A minibinder for the molybdopterin synthase sulfur carrier subunit

The surface this binder covers is a patch of strands and neighbouring loops, together with the C-terminal tail, on the molybdopterin synthase sulfur carrier subunit from Pseudomonadota. The 93-residue binder meets it with helices 1 and 4.

Target sequence: MSPGALPSGTLTVLYFASLRDAAGCETETVVADAADLRALYLRLQARHGFALPVDRLRVAVDGAFAHWGDVPRAGSEVAFIPPVSGG

Starting binder sequence: SKEDQEEIVQYFIRKFGENAVERFPGAAPLLVLAFKSLLMYLLGKGVTEEEYLKIKKEVEKEAKKHITEKQLKEVFESIEKRPKEIAEWVLEQ

Modelled complex:
């Protein structure tokens, strides 16, 4: 086992609606090294070409709405909740 | 879309249920019933306020067989807060 196989510091990210379409996947495992949830989203936004800015969506961690300044623990499930109108 | 809205709603129900099973396995089905019923009421999906209130009363009575009154009070704060936040986001958009 090499030093590069340190305990996993990853998150599971869930994408819905337009974010799922843009990412091309419903879930993604990412390294848990972003400074906070905002930084995490901005990195994924750049990677996948998400059109929605952070002020147009909400973020949830392990099933509860969270704050963009929160730092999620490794092993957490982070969901980006885009606008989904009732129609 | 309606499908996208349902997907988000089911995500929150699933995560609440997973947390409830982890923390309160004996009460979890009852707590999920209360959570889902309130969310359906707030979303206008076939549950009236009167129906929710009856479910809440029954759940509180039965859940006391599995968890303390203090625990029940704490979890019901979440049950009543989270569906409200979810519904506000879903309906507002």
């Amino acid at each position: 086992m090499s030093p590069g196989a340190l305990p996993s510091g990853t998150l599971t990210v869930l994408y819905f609606a337009s974010l799922r379409d843009a990412a091309g996947c419903e879930t993604e495992t990412v390294v848990a090294d972003a400074a906070d949830l905002r930084a995490l989203y901005l990195r994924l936004q750049a990677r996948h070409g998400f059109a929605l800015p952070v002020d147009r969506l909400r973020v949830a961690v392990d099933g509860a709405f969270a704050h963009w300044g929160d730092v999620p623990r490794a092993g957490s499930e982070v969901a980006f909740i885009p606008p989904v109108s009732g129609g | 879309s309606k499908e996208d809205q349902e997907e988000i709603v089911q995500y929150f129900i699933r995560k609440f249920g997973e947390n409830a099973v982890e923390r309160f396995p004996g009460a979890a089905p009852l707590l999920v019933l209360a959570f889902k019923s309130l969310l359906m009421y707030l979303l206008g999906k076939g549950v009236t306020e009167e129906e929710y209130l009856k479910i809440k009363k029954e759940v509180e009575k039965e859940a006391k067989k599995h968890i303390t009154e203090k625990q029940l009070k704490e979890v019901f704060e979440s049950i009543e807060k989270r569906p409200k936040e979810i519904a506000e986001w879903v309906l507002e958009q």

All structures here are computed, and every outcome is a prediction drawn from the modelled interface, not a measurement. Each trial is compared with the parent sequence, meaning the best design so far.

1. How do E7T and R82Q change binding to the target? They leave predicted binding about as it is. In helix 1, threonine keeps the glutamate's contact with target F16 but loses its salt bridge to target R20, along with an unfavourable closeness to target E26. In helix 4, glutamine only grazes target A64, where arginine rests against it. Binder R14 gains a salt bridge to target E77, so gains and losses may cancel. Neither substitution is kept.

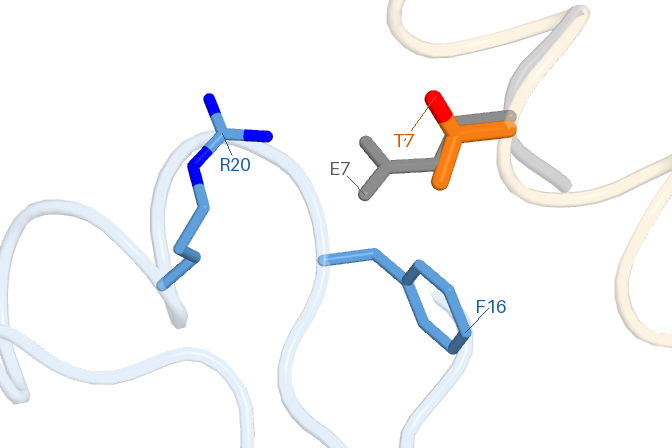
E7T beside target F16 and R20, with the old side chain gray, the new one orange and target residues blue. Here and below, any dashes link polar atoms that lie close in one sampled model; the text follows the consensus of the predictions, so the two can differ.

2. Does F12K weaken or strengthen the binder's grip? It greatly weakens the predicted grip. Binder F12, in helix 1, lies against target A60, G63, F65 and I81, while the lysine variant cannot be placed reliably. Burying a charge in this nonpolar patch is probably costly, and F12 stays.

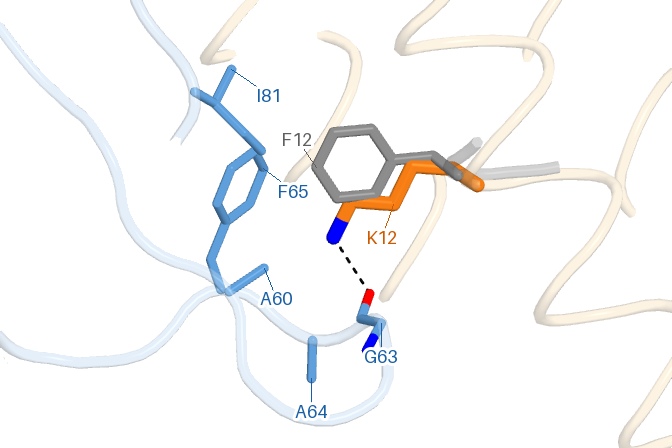
F12K among target A60, G63, F65 and I81.

3. Do Y11R and Q93N leave binding unchanged? No, predicted binding falls sharply. Binder Y11, in helix 1, covers target L14, F16 and A79, and the binder's terminal Q93 touches target P83 and V84. The variant has no dependable bound model and is dropped. Losing the aromatic ring is a plausible cause, though this trial cannot separate the substitutions.

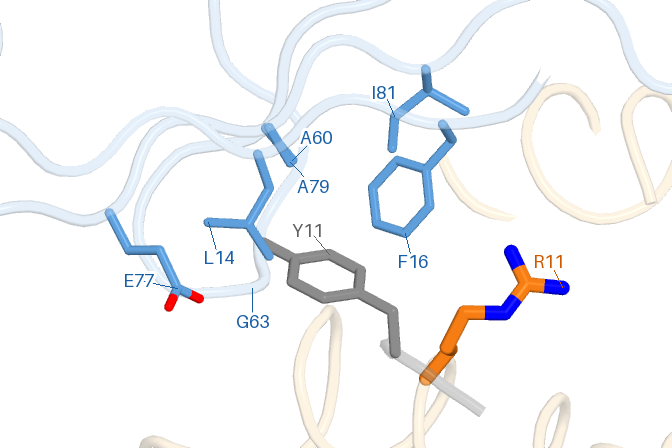
Y11R laid onto the parent's pose, near target L14, F16 and A79.

4. What do F12K and K15R do to binding? They severely erode predicted binding. In the parent sequence, K15 in helix 1 forms a salt bridge with target E77. Arginine could in principle keep it, but the variant's placement is too uncertain to tell. F12K alone is enough for a large loss, and K15R does not rescue it. Both are discarded.

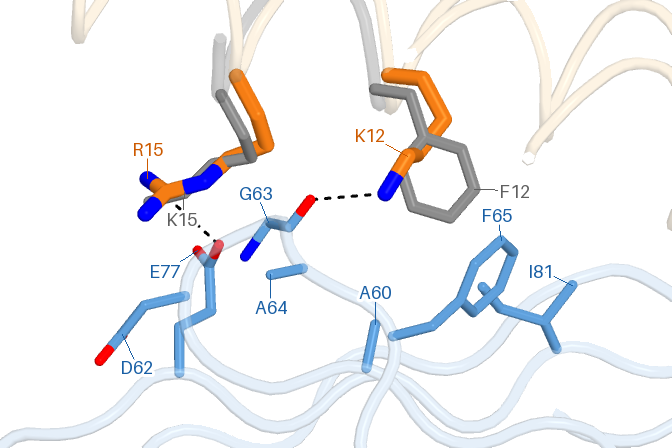
K15R and F12K with target D62, F65, E77 and I81.

5. Do Y11F and F12M loosen or tighten the grip? Neither, the predicted grip is essentially unchanged. Phenylalanine at binder position 11 still covers target L14, F16 and A79. Methionine at 12 keeps target G63 and F65 but loses A60 and I81, while binder E92 gains a salt bridge to target R58. Both side chains are hydrophobic, which may explain the tolerance. The parent sequence stands.

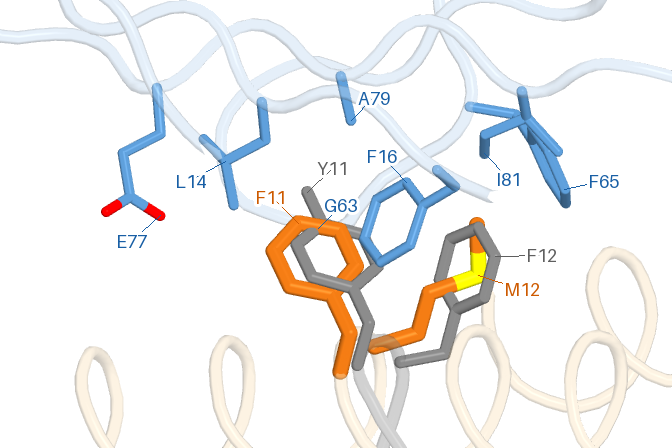
Y11F and F12M with target L14, F16, G63 and F65.

6. Is binding the same with E6K and E85G? No, predicted binding goes up, and both enter the parent sequence. Binder position 6, in helix 1, has no steady target contact either way. In helix 4, glutamate 85 presses against target F65, which glycine hardly reaches. New hydrogen bonds link binder Y11 to target E77 and binder Q93 to the backbone of target V84, though binder W89 loses one to target P82. Shedding negative charge may suit a site with acidic residues, but neither substitution can be credited alone.

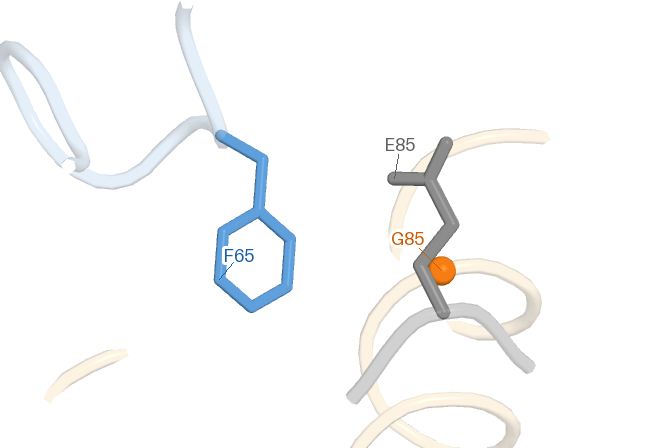
E85G beside target F65.

7. How does F12L affect binding? It boosts predicted binding and is carried forward. Leucine keeps the contacts with target G63, F65 and I81, giving up A60. Binder Y11 now leans on target E77, and binder R82 on target A64. A branched hydrophobic side chain may let these residues settle better than the ring does, though the contacts do not establish this.

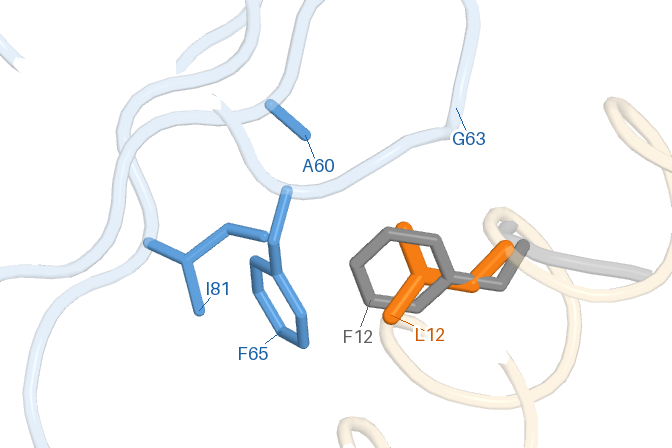
F12L among target A60, G63, F65 and I81.

8. Does S37A weaken or strengthen the hold on the target? Neither, the modelled hold is much the same. Binder position 37 lies in helix 2, and neither serine nor alanine makes a lasting target contact, so the hydroxyl probably matters little to the interface. S37 stays.

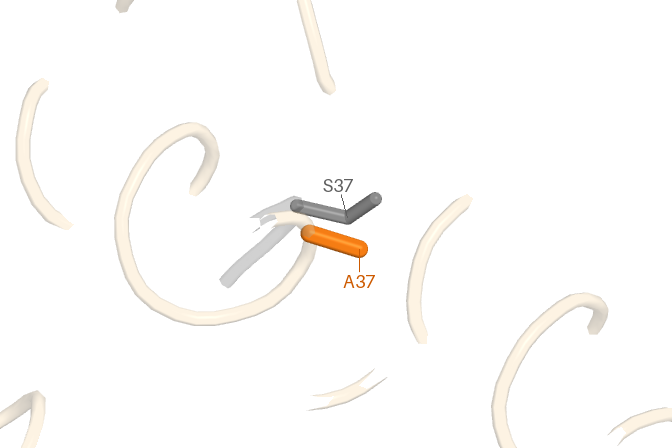
S37A, with no target residue close enough to draw.

9. Does I8W leave binding unchanged? No, computed binding drops steeply. Binder I8, in helix 1, fits against target F16 and I81, whereas the tryptophan variant finds no convincing position. Both residues are hydrophobic, so the likely problem is the indole's size or shape. I8 is retained.

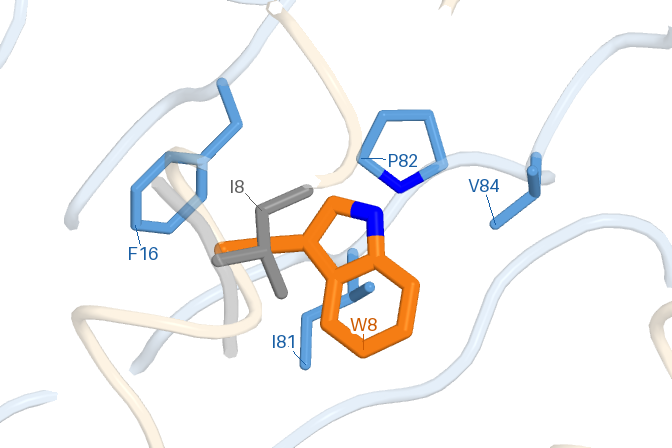
I8W with target F16, I81, P82 and V84.

10. What effect does the binder substitution P83A have? It leaves predicted binding about where it is. Neither proline nor alanine at this helix 4 position steadily touches the target. Binder R82 next door loses a hydrogen bond to the backbone of target G63, apparently at little cost. The substitution is not adopted.

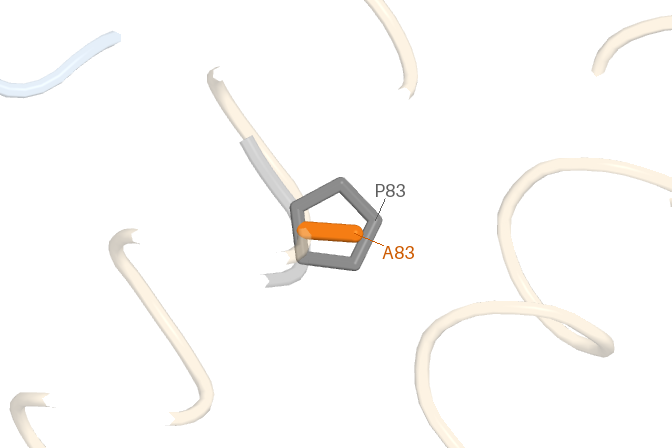
Binder P83A, with no target residue near enough to show.

11. Do N19Q and F24Y weaken or strengthen the grip? They strengthen the predicted grip, and both join the parent sequence. Binder N19, in helix 1, hydrogen-bonds to the backbone of target D62 in the starting design but has no steady contact by this stage. Glutamine makes that bond, perhaps through its longer reach. Binder loop position 24 has no regular target contact with either ring. This points toward N19Q, although it is not tested alone.

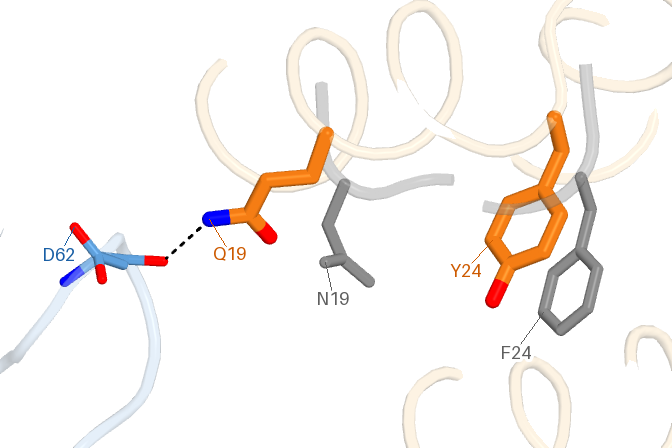
N19Q and F24Y with target D62.

12. Is binding unaffected by D4L and I8Y? No, it is predicted to be far weaker. In helix 1, binder D4 rests on target A17 and V84, and binder I8 on target F16 and I81. The variant yields no trustworthy complex and is set aside. Tyrosine may crowd position 8 as tryptophan seems to, but D4L could also contribute.

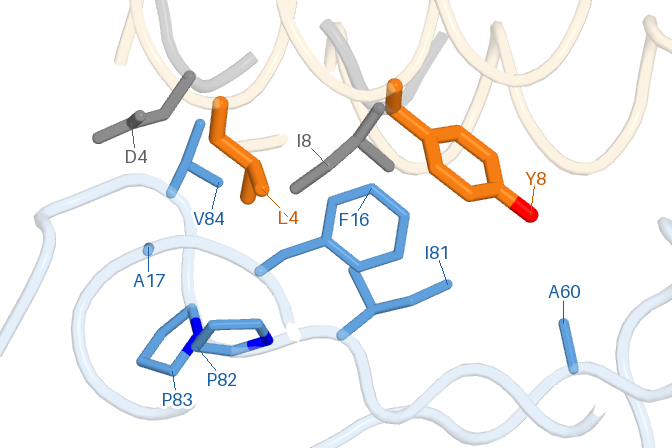
D4L and I8Y with target F16, A17, I81 and V84.

13. How do K15Y and R82H alter binding? They erode predicted binding heavily, and neither is kept. Tyrosine touches target D62, G63 and E77 and hydrogen-bonds to D62, but the lysine's salt bridge to E77 is gone. Binder Q19 also loses its bond to target D62. Histidine preserves the arginine's contact with target A64, so position 15 is the likelier source of the loss.

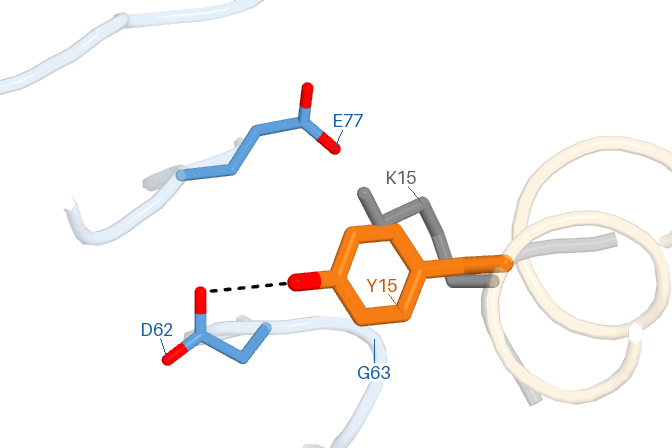
K15Y with target D62, G63 and E77.

14. Do L12A and R82V loosen or tighten the hold? They loosen the modelled hold greatly. In the parent sequence, L12 covers target G63 and F65, and R82 meets target A64. Alanine may be too small to fill its patch, but with paired substitutions and no reliable bound structure, the cause is uncertain. Both are dropped.

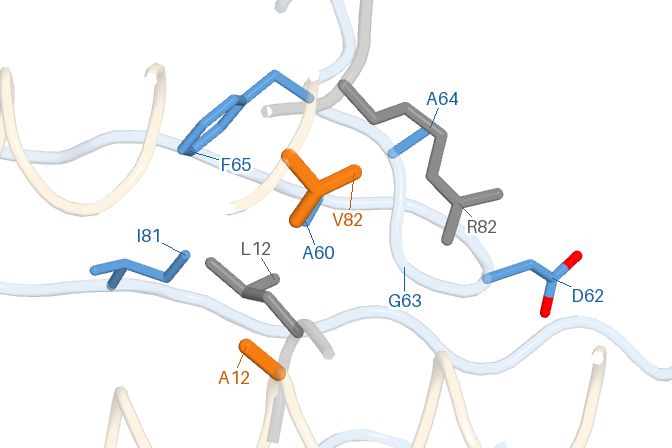
R82V and L12A with target G63, A64, F65 and I81.

15. Do I8K and G85M leave binding as it is? No, predicted binding goes far down, and the parent sequence stands. Lysine would bring a charge to target F16 and I81 in place of isoleucine. Methionine would add bulk where binder G85 just brushes target R58 and F65. Either could hurt, and the variant's placement is too doubtful to decide.

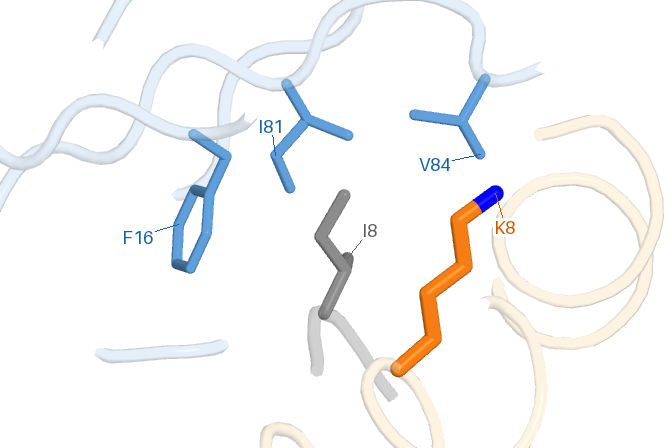
I8K laid onto the parent's pose, near target F16, I81 and V84.

16. How does Y11R by itself change binding? It sharply erodes predicted binding and is not kept. Binder Y11 lies against target L14, F16, E77 and A79 and hydrogen-bonds to E77. The arginine variant has no credible bound arrangement, so Q93N is not needed for a loss like that in trial 3. Covering the nonpolar surface appears to matter more than offering target E77 an opposite charge.

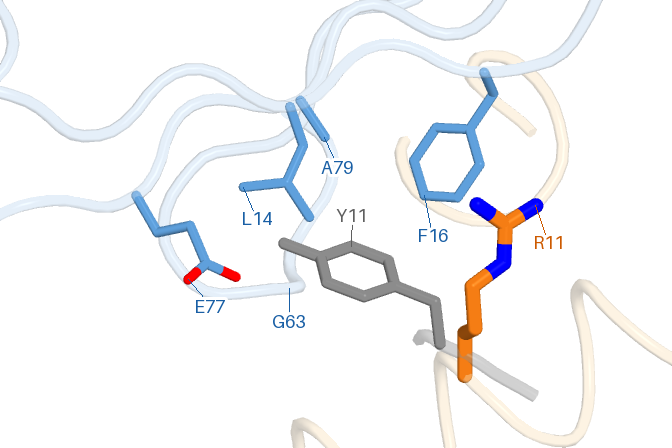
Y11R laid onto the parent's pose, near target L14, F16, E77 and A79.

The best design carries E6K, F12L, N19Q, F24Y and E85G. It is predicted to bind far better than the starting design, with a confidently modelled interface.

Final binder sequence: SKEDQKEIVQYLIRKFGEQAVERYPGAAPLLVLAFKSLLMYLLGKGVTEEEYLKIKKEVEKEAKKHITEKQLKEVFESIEKRPKGIAEWVLEQ

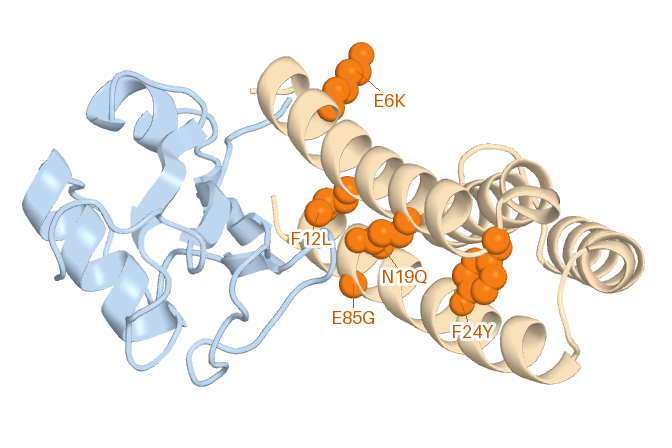
The final complex, with the target pale blue, the binder pale orange and side chains that differ from the start as orange spheres.

The predictions favor a hydrophobic stripe along binder helix 1: isoleucine at 8 against target F16 and I81, an aromatic ring at 11 over target L14, F16 and A79, and leucine at 12 against target G63 and F65. Polar contacts border this stripe, with binder E7 pairing with target R20, binder K15 with target E77, and binder Q19 with the backbone of target D62. In helix 4, binder W89 covers target R58, F65, I81 and V84, and binder E92 pairs with target R58, though neither position is varied.

The clearest things to avoid are arginine at binder position 11, lysine at 12 and tryptophan at 8. Paired substitutions also caution against tyrosine or lysine at 8, alanine at 12 and giving up the salt bridge at 15, while they favor replacing the glutamates at 6 and 85 together.